Changing a minibinder against a YwqK family antitoxin

The target is a YwqK family toxin-antitoxin system antitoxin from a Marinimicrobia bacterium.

Target sequence: MTKEKSLKIGKLEIKKSMVKNDEFSEVKIYNRSGNVRLIKNYKNNELSGTIRSYWPSGKVHLEGQYLNGIRSGTFKTYSEKGEVLLKEKYSKS

Starting minibinder sequence: MSKELKKYLDKIIEENPDFSIDLFLIVLLEYGLSREEVRKIIENYFINNPKFQKRFMEDVGLPVNTEKEKKKAMKYLDKMLDVLFGDN

In silico complex, binder last:
Amino acid sequence: MTKEKSLKIGKLEIKKSMVKNDEFSEVKIYNRSGNVRLIKNYKNNELSGTIRSYWPSGKVHLEGQYLNGIRSGTFKTYSEKGEVLLKEKYSKS
Amino acid sequence: MSKELKKYLDKIIEENPDFSIDLFLIVLLEYGLSREEVRKIIENYFINNPKFQKRFMEDVGLPVNTEKEKKKAMKYLDKMLDVLFGDN
């Protein structure tokens, strides 16, 4: 199942799409240029799986993963030039 | 709000005078916060940070001059959050 919503206010244009089945969903947020800005994955309505965001240019801003609603493993935040600005480690134990 | 999140949000505002509110929203969404948590954080910055307020008003196309326009900005925030967090 696919659902879309959008809103335009001033310079801001927010477009959200969702692809969903019984257990899993993927949500994408787009900016006014149509470029994807954020991808979030869910299992049973909890964040689970890959999360990734992008600068307006399309370069990666953040990448990481969730497990059962909680950040897991390594999260990296990048500058627009691709340099690692922040590296955060989340472990199970 | 985590210490790392607050630090990064403050850095966005201080180091990027031309930042866009959508980047601020994206960062908040990256942390898996609830609609209520996001609403409170943005309103707090809007009330307490003049750089953020000015940028918000500019991005939504409103002048910064009256309580009426500031109330309208918060109604626009609610519409944005309805799209970002809504299921319908």

Every structure here is predicted, and each binding outcome is computed from the modelled interface rather than measured.

The first mutant combines E30K and Y31F in the binder's second helix and is expected to hurt binding badly. Glu30 hydrogen-bonds to Ser53 and His61 in the target's strands, whereas Lys30 keeps the His61 bond, loses Ser53 and leans on Ile51. Phe31 still rests against target Arg71 and adds Leu62. A positive charge near that arginine may be unwelcome, though either change could be responsible. The starting design remains the current lead.

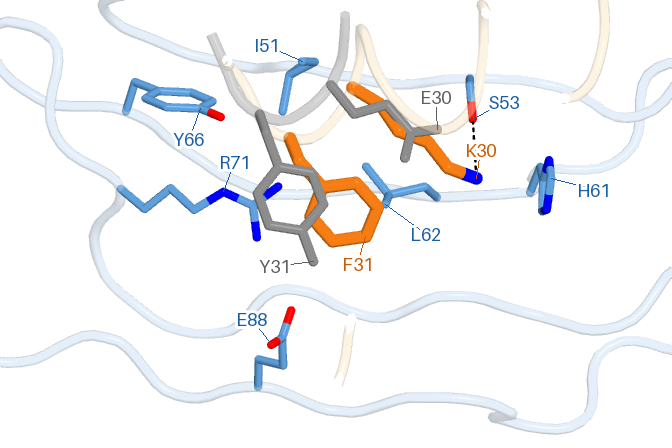
E30K and Y31F near target Ile51, Ser53, His61, Leu62 and Arg71, with old side chains gray, new ones orange and target residues blue. In every panel, a dashed line is a polar contact in that particular model; the text counts only contacts that most of the models share.

Y31R with V83I is expected to make little difference. Arg31 forms a salt bridge with target Glu88 but also sits close to Arg71, so attraction and repulsion may cancel. In the fifth helix, Ile83 lies against target Lys5 and Leu7 as valine does, adding a backbone hydrogen bond to Lys16. Neither change is kept.

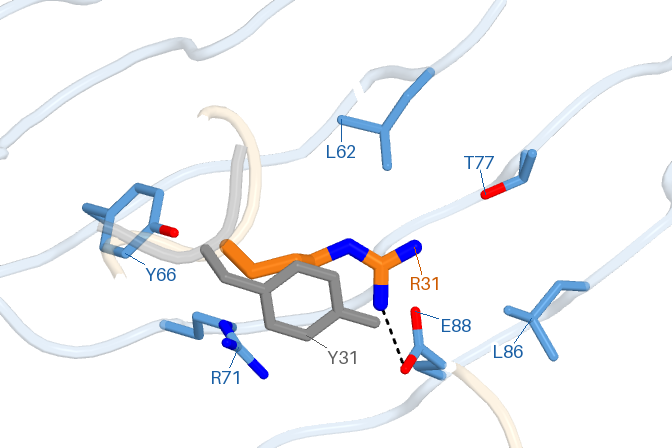
Y31R beside target Tyr66, Arg71 and Glu88.

Pairing E4R with D82H is also predicted to be neutral. Arg4, in the first helix, rests against target Glu88 and removes a meeting of like charges, but forms no salt bridge. Position 82 only grazes target Lys5 as either aspartate or histidine.

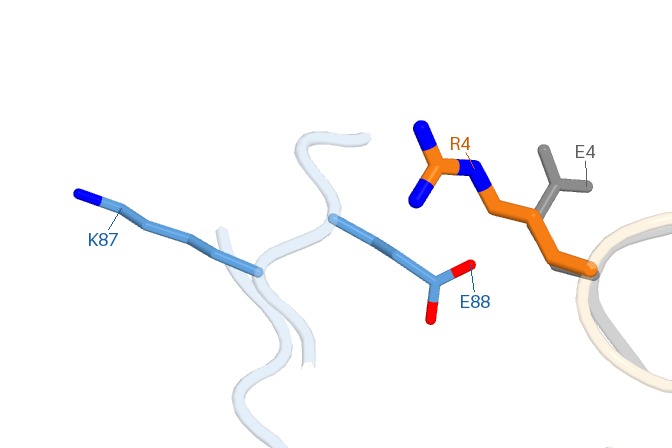
E4R beside target Lys87 and Glu88.

Together, Y8N, L23K, E30I and G86K are expected to hurt a great deal. Asn8 hydrogen-bonds to target Thr77 but lacks the tyrosine ring's packing and its bond to His61. Lys23 hardly reaches target Trp55, which leucine covers. Ile30 trades side-chain hydrogen bonds for nonpolar contact with target Leu38 and Ile51, while Lys86 retains the backbone bond to Lys16. Lost packing at positions 8 and 23 is a plausible cause, though untested separately.

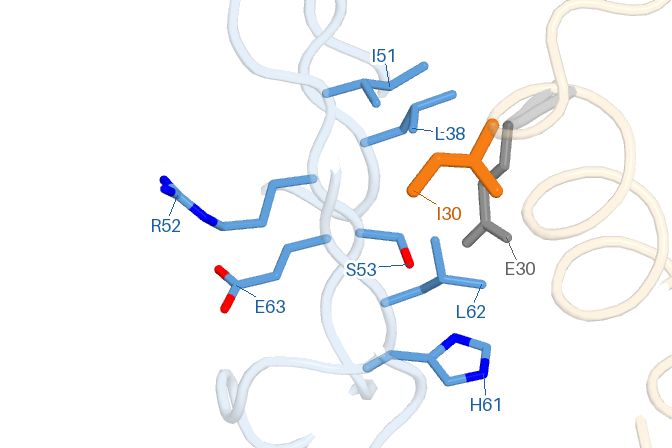
E30I among target Leu38, Ile51, Ser53, His61 and Leu62.

The mutant carrying K79I and V83E, both in the fifth helix, is expected to hurt severely. Ile79 settles against target Leu7 and Ile9, which the lysine only brushes. Glu83 stays against target Lys5 and Leu7 and gains a backbone bond to Lys16, yet pairs its charge with neither lysine. Holding a carboxylate against a leucine may be costly, but the contacts leave the cause open.

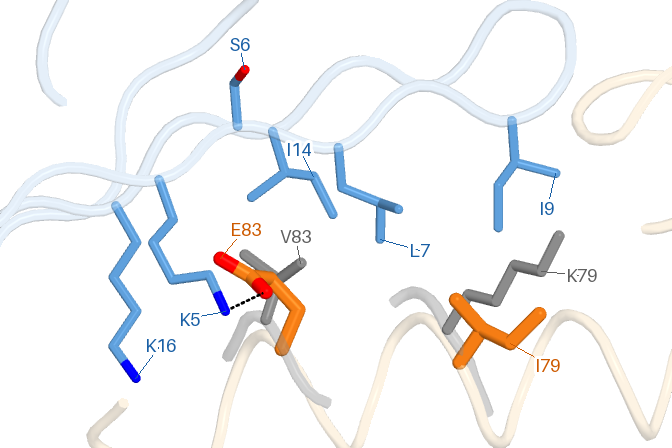
V83E and K79I along target Lys5, Leu7, Ile9 and Lys16.

D22E with G86N is expected to help. In the second helix, Glu22 preserves the aspartate's salt bridge with target Arg37, and its longer side chain also packs against Arg37 and Asn31. In the binder's tail, Asn86 keeps glycine's backbone bond to target Lys16 and adds hydrogen bonding to Lys5. Both extend an existing interaction, and either may supply the gain. This mutant becomes the current lead.

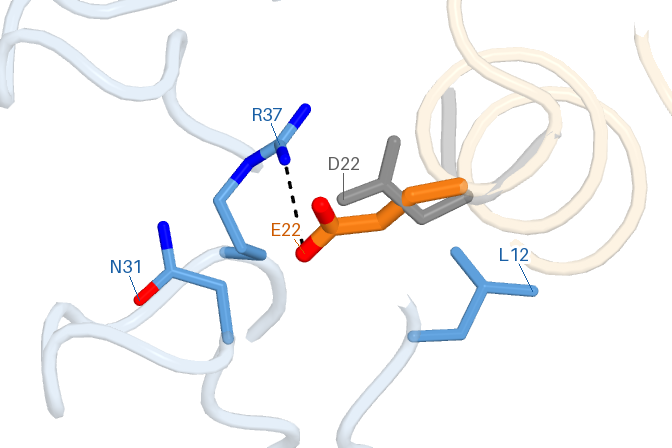
D22E near target Leu12, Asn31 and Arg37.

Adding D18E and V83F is predicted to leave binding about where it is. Loop position 18 has no lasting contact with the target either way. Phe83 spreads beyond valine's reach to target Ser6, Ile14, Lys15 and Lys16, but binder Met80 and Leu84 lose Ile14, and Leu84 also loses Ile29. The ring seems to take over its neighbors' work, and the pair is set aside.

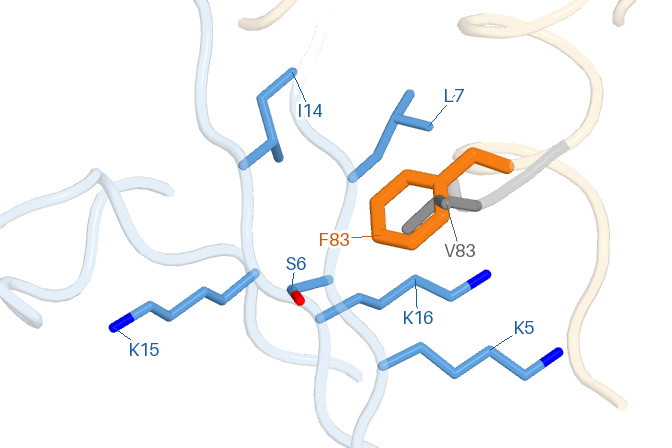
V83F against target Lys5, Ser6, Leu7, Ile14, Lys15 and Lys16.

No real effect is expected from K6R and K79E. Binder position 6 stays clear of the target, and position 79 only skims target Leu7 and Ile9 with either charge. Such light contact probably explains why the reversal is tolerated.

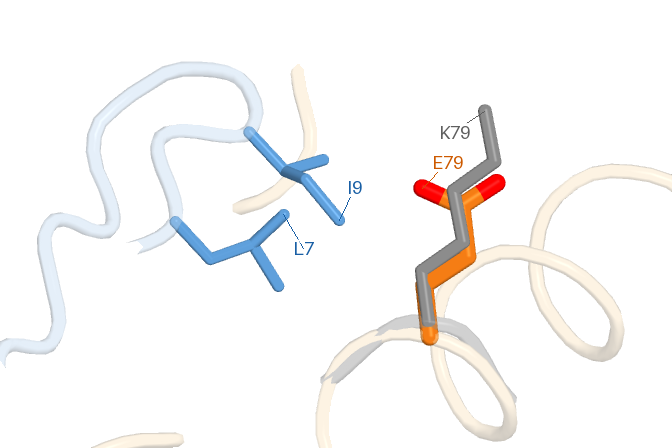
K79E near target Leu7 and Ile9.

The combination of L29F, D59Y, V83L and L84F is expected to hurt sharply. Phe29 extends from target Leu38 to Lys40 and Ile51. Tyr59, in the fourth helix, keeps the backbone pairing with target Lys11 and adds packing there. Leu83 reaches target Ile14, and Phe84 switches its backbone bond from Lys16 to Lys40. Meanwhile, binder Tyr8 loses packing on target His61, and Met80 loses Ile14. So much added bulk may disturb the fit, even as the enlarged residues touch more of the target.

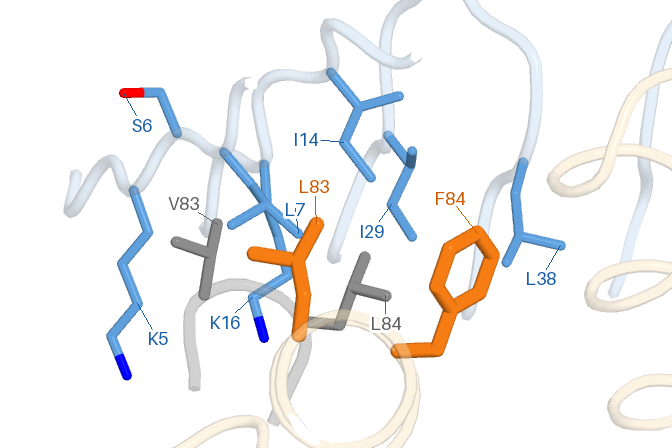
V83L and L84F near target Lys5, Leu7, Ile14, Lys16 and Ile29.

With E4G and E58D, predicted binding is essentially unchanged. Glycine gives up a faint contact with target Glu88, and Asp58 brushes target Lys11 just as glutamate does. Neither side chain appears to contribute much, and the current lead stands.

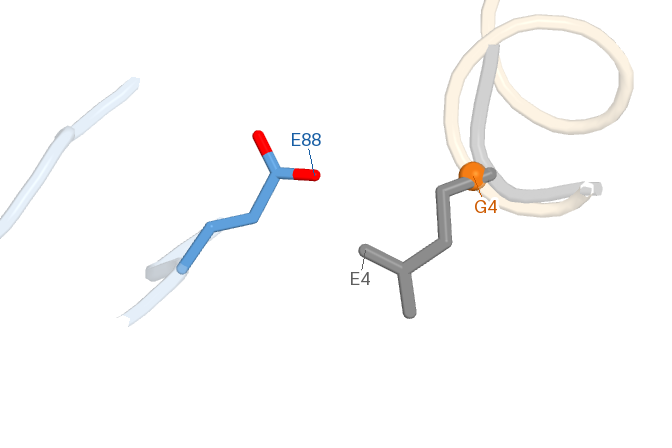
E4G beside target Glu88.

The mutant with E22R, L25A, I26M and D87N is expected to hurt greatly, and it cannot be placed reliably on the target. In the current lead, Glu22 and Asp87 form salt bridges with target Arg37 and Lys16, Ile26 rests on Arg37, and Leu25 grazes Ile14. Removing both acids and putting an arginine opposite Arg37 could explain the loss, but the new contacts are unknown.

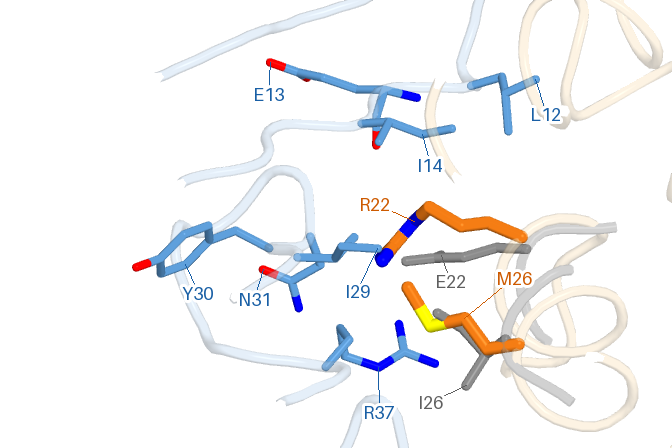
E22R and I26M with target Leu12, Ile29, Asn31 and Arg37, in an uncertain pose.

Y8G, E22Q, I26L and E58Q together are expected to hurt heavily. Gly8 abandons the tyrosine's contacts with target His61 and Thr77. Gln22 bonds to the backbone of target Glu13 in place of the Arg37 salt bridge, and binder Leu23 slips off Trp55. Leu26 adds contact with target Ile29 and Leu38, while Gln58 remains marginal. The missing ring and acid are the likeliest causes.

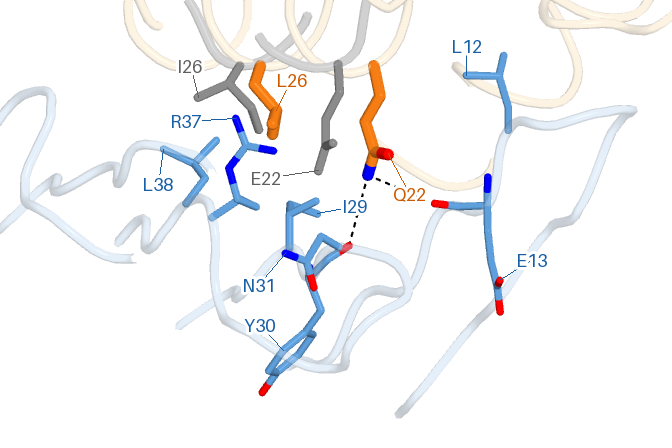
E22Q and I26L near target Glu13, Ile29, Arg37 and Leu38.

Combining V27A, Y31W, Y76L and N86Q is expected to hurt, though less drastically. Ala27 loses a light touch on target His61, and Trp31 stays on Arg71 without tyrosine's backbone bond to Tyr66. Leu76 still meets target Ile9, and Gln86 loses the backbone bond to Lys5 while keeping its other bonding. Packing also disappears between binder Tyr8, Glu22 and Leu23 and target Thr77, Arg37 and Trp55, respectively, suggesting a general loosening.

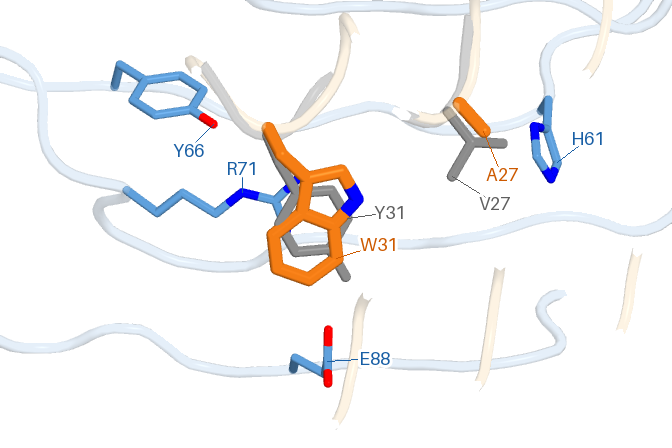
Y31W and V27A near target His61, Tyr66, Arg71 and Glu88.

The set E4G, E30A, L33Y and V83F is expected to help. Ala30 gives up hydrogen bonds to target Ser53 and His61 but sits against Ile51 and Leu62. Phe83 again spans the target strands from Lys5 to Lys16, while Gly4 and loop residue Tyr33 make only glancing contact. The binder's first helix and the segment before it engage further: Ser2 bonds to target Glu88, Leu5 meets Leu86, and Tyr8 shifts its packing from His61 to Leu85. Binder Glu22 loses packing on Arg37, and Met80 on Ile14.

Smaller side chains at 4 and 30 may let the helices sit closer. E4G and V83F are each neutral in earlier pairs, however, and no change is isolated here. All four pass into the current lead.

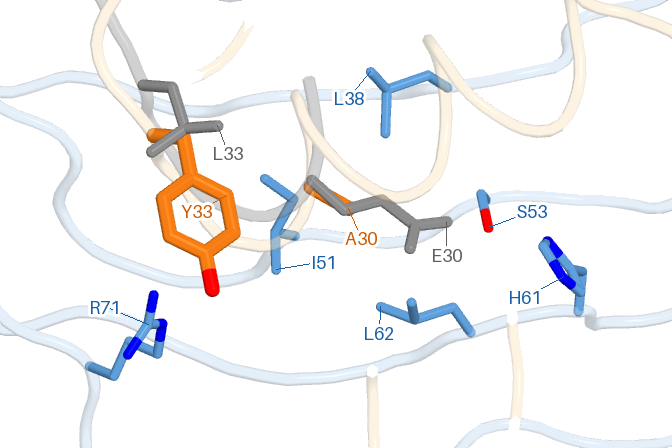
E30A and L33Y near target Ile51, Ser53, His61, Leu62 and Arg71.

A mutant with E58R, D59H, F83Y and L84P is expected to hurt markedly. Arg58 leaves the target, and His59 loses the backbone pairing with target Lys11 and the packing on Leu12. Tyr83 adds hydrogen bonds to the target backbone, but Pro84 makes little contact and may distort the helix end. Binder Val60 comes off target Ile9, and Met80 moves onto it from Leu7 and Leu12. Disruption of this patch probably outweighs the new bonds.

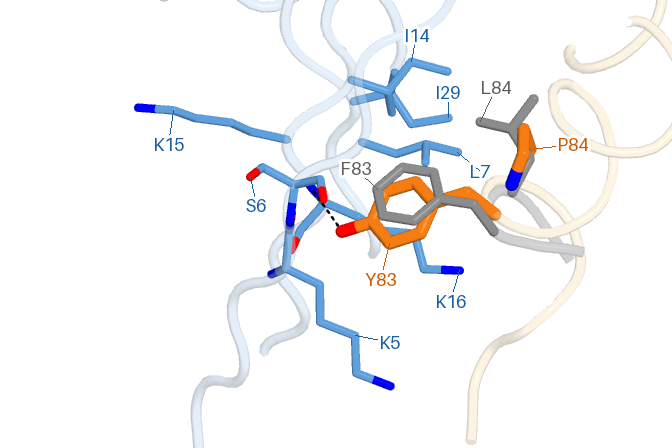
F83Y and L84P near target Lys5, Ser6, Leu7, Ile14 and Lys16.

L23T, Y31W, Y33S and N86H are jointly expected to hurt. Thr23 exchanges packing on target Trp55 for a hydrogen bond to Arg37. In the current lead, Tyr31 lies against target Leu62, Arg71 and Phe75 and bonds to Glu88. Trp31 covers more surface but bonds to Tyr90 instead, and binder Leu5 loses target Leu86. Ser33 and His86 behave much like their predecessors, so positions 23 and 31 are the likelier causes.

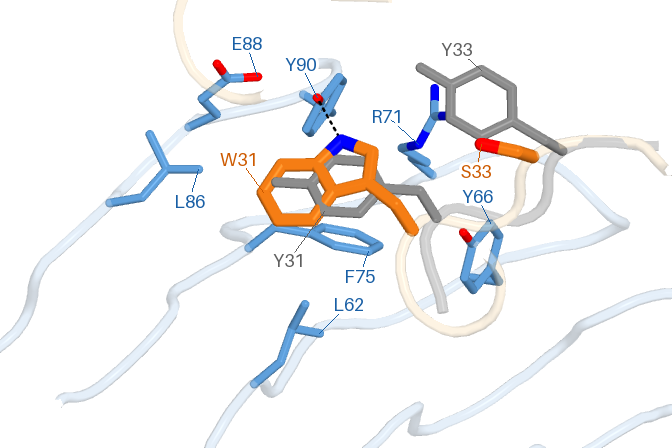
Y31W and Y33S near target Leu62, Arg71, Phe75, Glu88 and Tyr90.

G32A with E58M is expected neither to help nor to hurt. Ala32, in the loop after the second helix, keeps the backbone bond to target Tyr66 and adds packing against it. Met58 only brushes target Lys11. Binder Leu23 also gains contact with target His61, and Leu84 a backbone bond to Lys16, but these additions bring no predicted benefit and the pair is dropped.

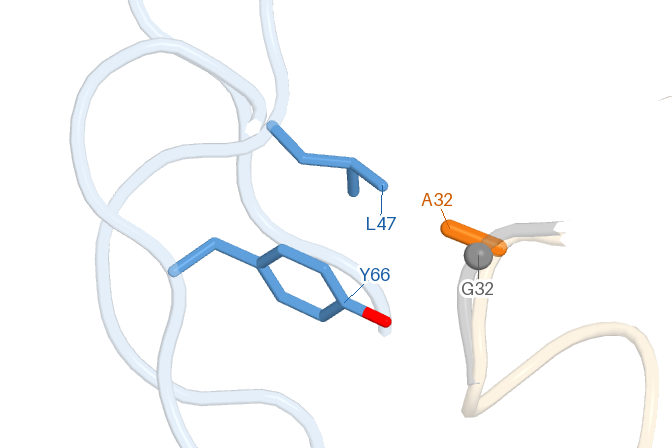
G32A beside target Leu47 and Tyr66.

The best design overall carries E4G, D22E, E30A, L33Y, V83F and G86N. It is predicted to bind better than the start, with a confidently modelled interface.

Final sequence: MSKGLKKYLDKIIEENPDFSIELFLIVLLAYGYSREEVRKIIENYFINNPKFQKRFMEDVGLPVNTEKEKKKAMKYLDKMLDFLFNDN

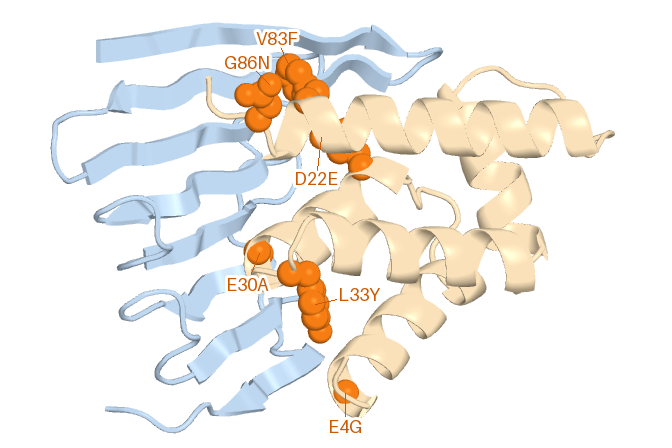
The final complex, with the target pale blue, the binder pale orange and changed side chains as orange spheres.

The predictions favor a binder that covers the nonpolar parts of this target's strands and pairs with nearby charges. In the second helix, that means an acid at 22 for target Arg37, leucine at 23 for Trp55, and aliphatic residues at 26 and 29 for Arg37 and Leu38. The best design has a small alanine at 30 against target Ile51 and Leu62, and tyrosine at 31 between Leu62, Arg71, Phe75 and Glu88. From the first helix, Tyr8 supplies both a ring for packing and a hydrogen bond to target His61.

On the other side, binder Val60, Tyr76, Met80 and Phe83 cover the patch formed by target Leu7, Ile9, Leu12 and Ile14. Asp59 pairs its backbone with target Lys11, while Asn86 and the acidic Asp87 hold Lys16. Binder positions 6, 18, 58 and 82 tolerate at least some substitutions.

The predictions disfavor mutants that remove the acid at 22, shrink Tyr8, make 23 polar, or place lysine or isoleucine at 30, tryptophan at 31, glutamate at 83 or proline at 84. Enlarging several interface residues at once also fares poorly. Each warning comes from changes made in combination, so it applies more firmly to the whole mutant than to any single residue.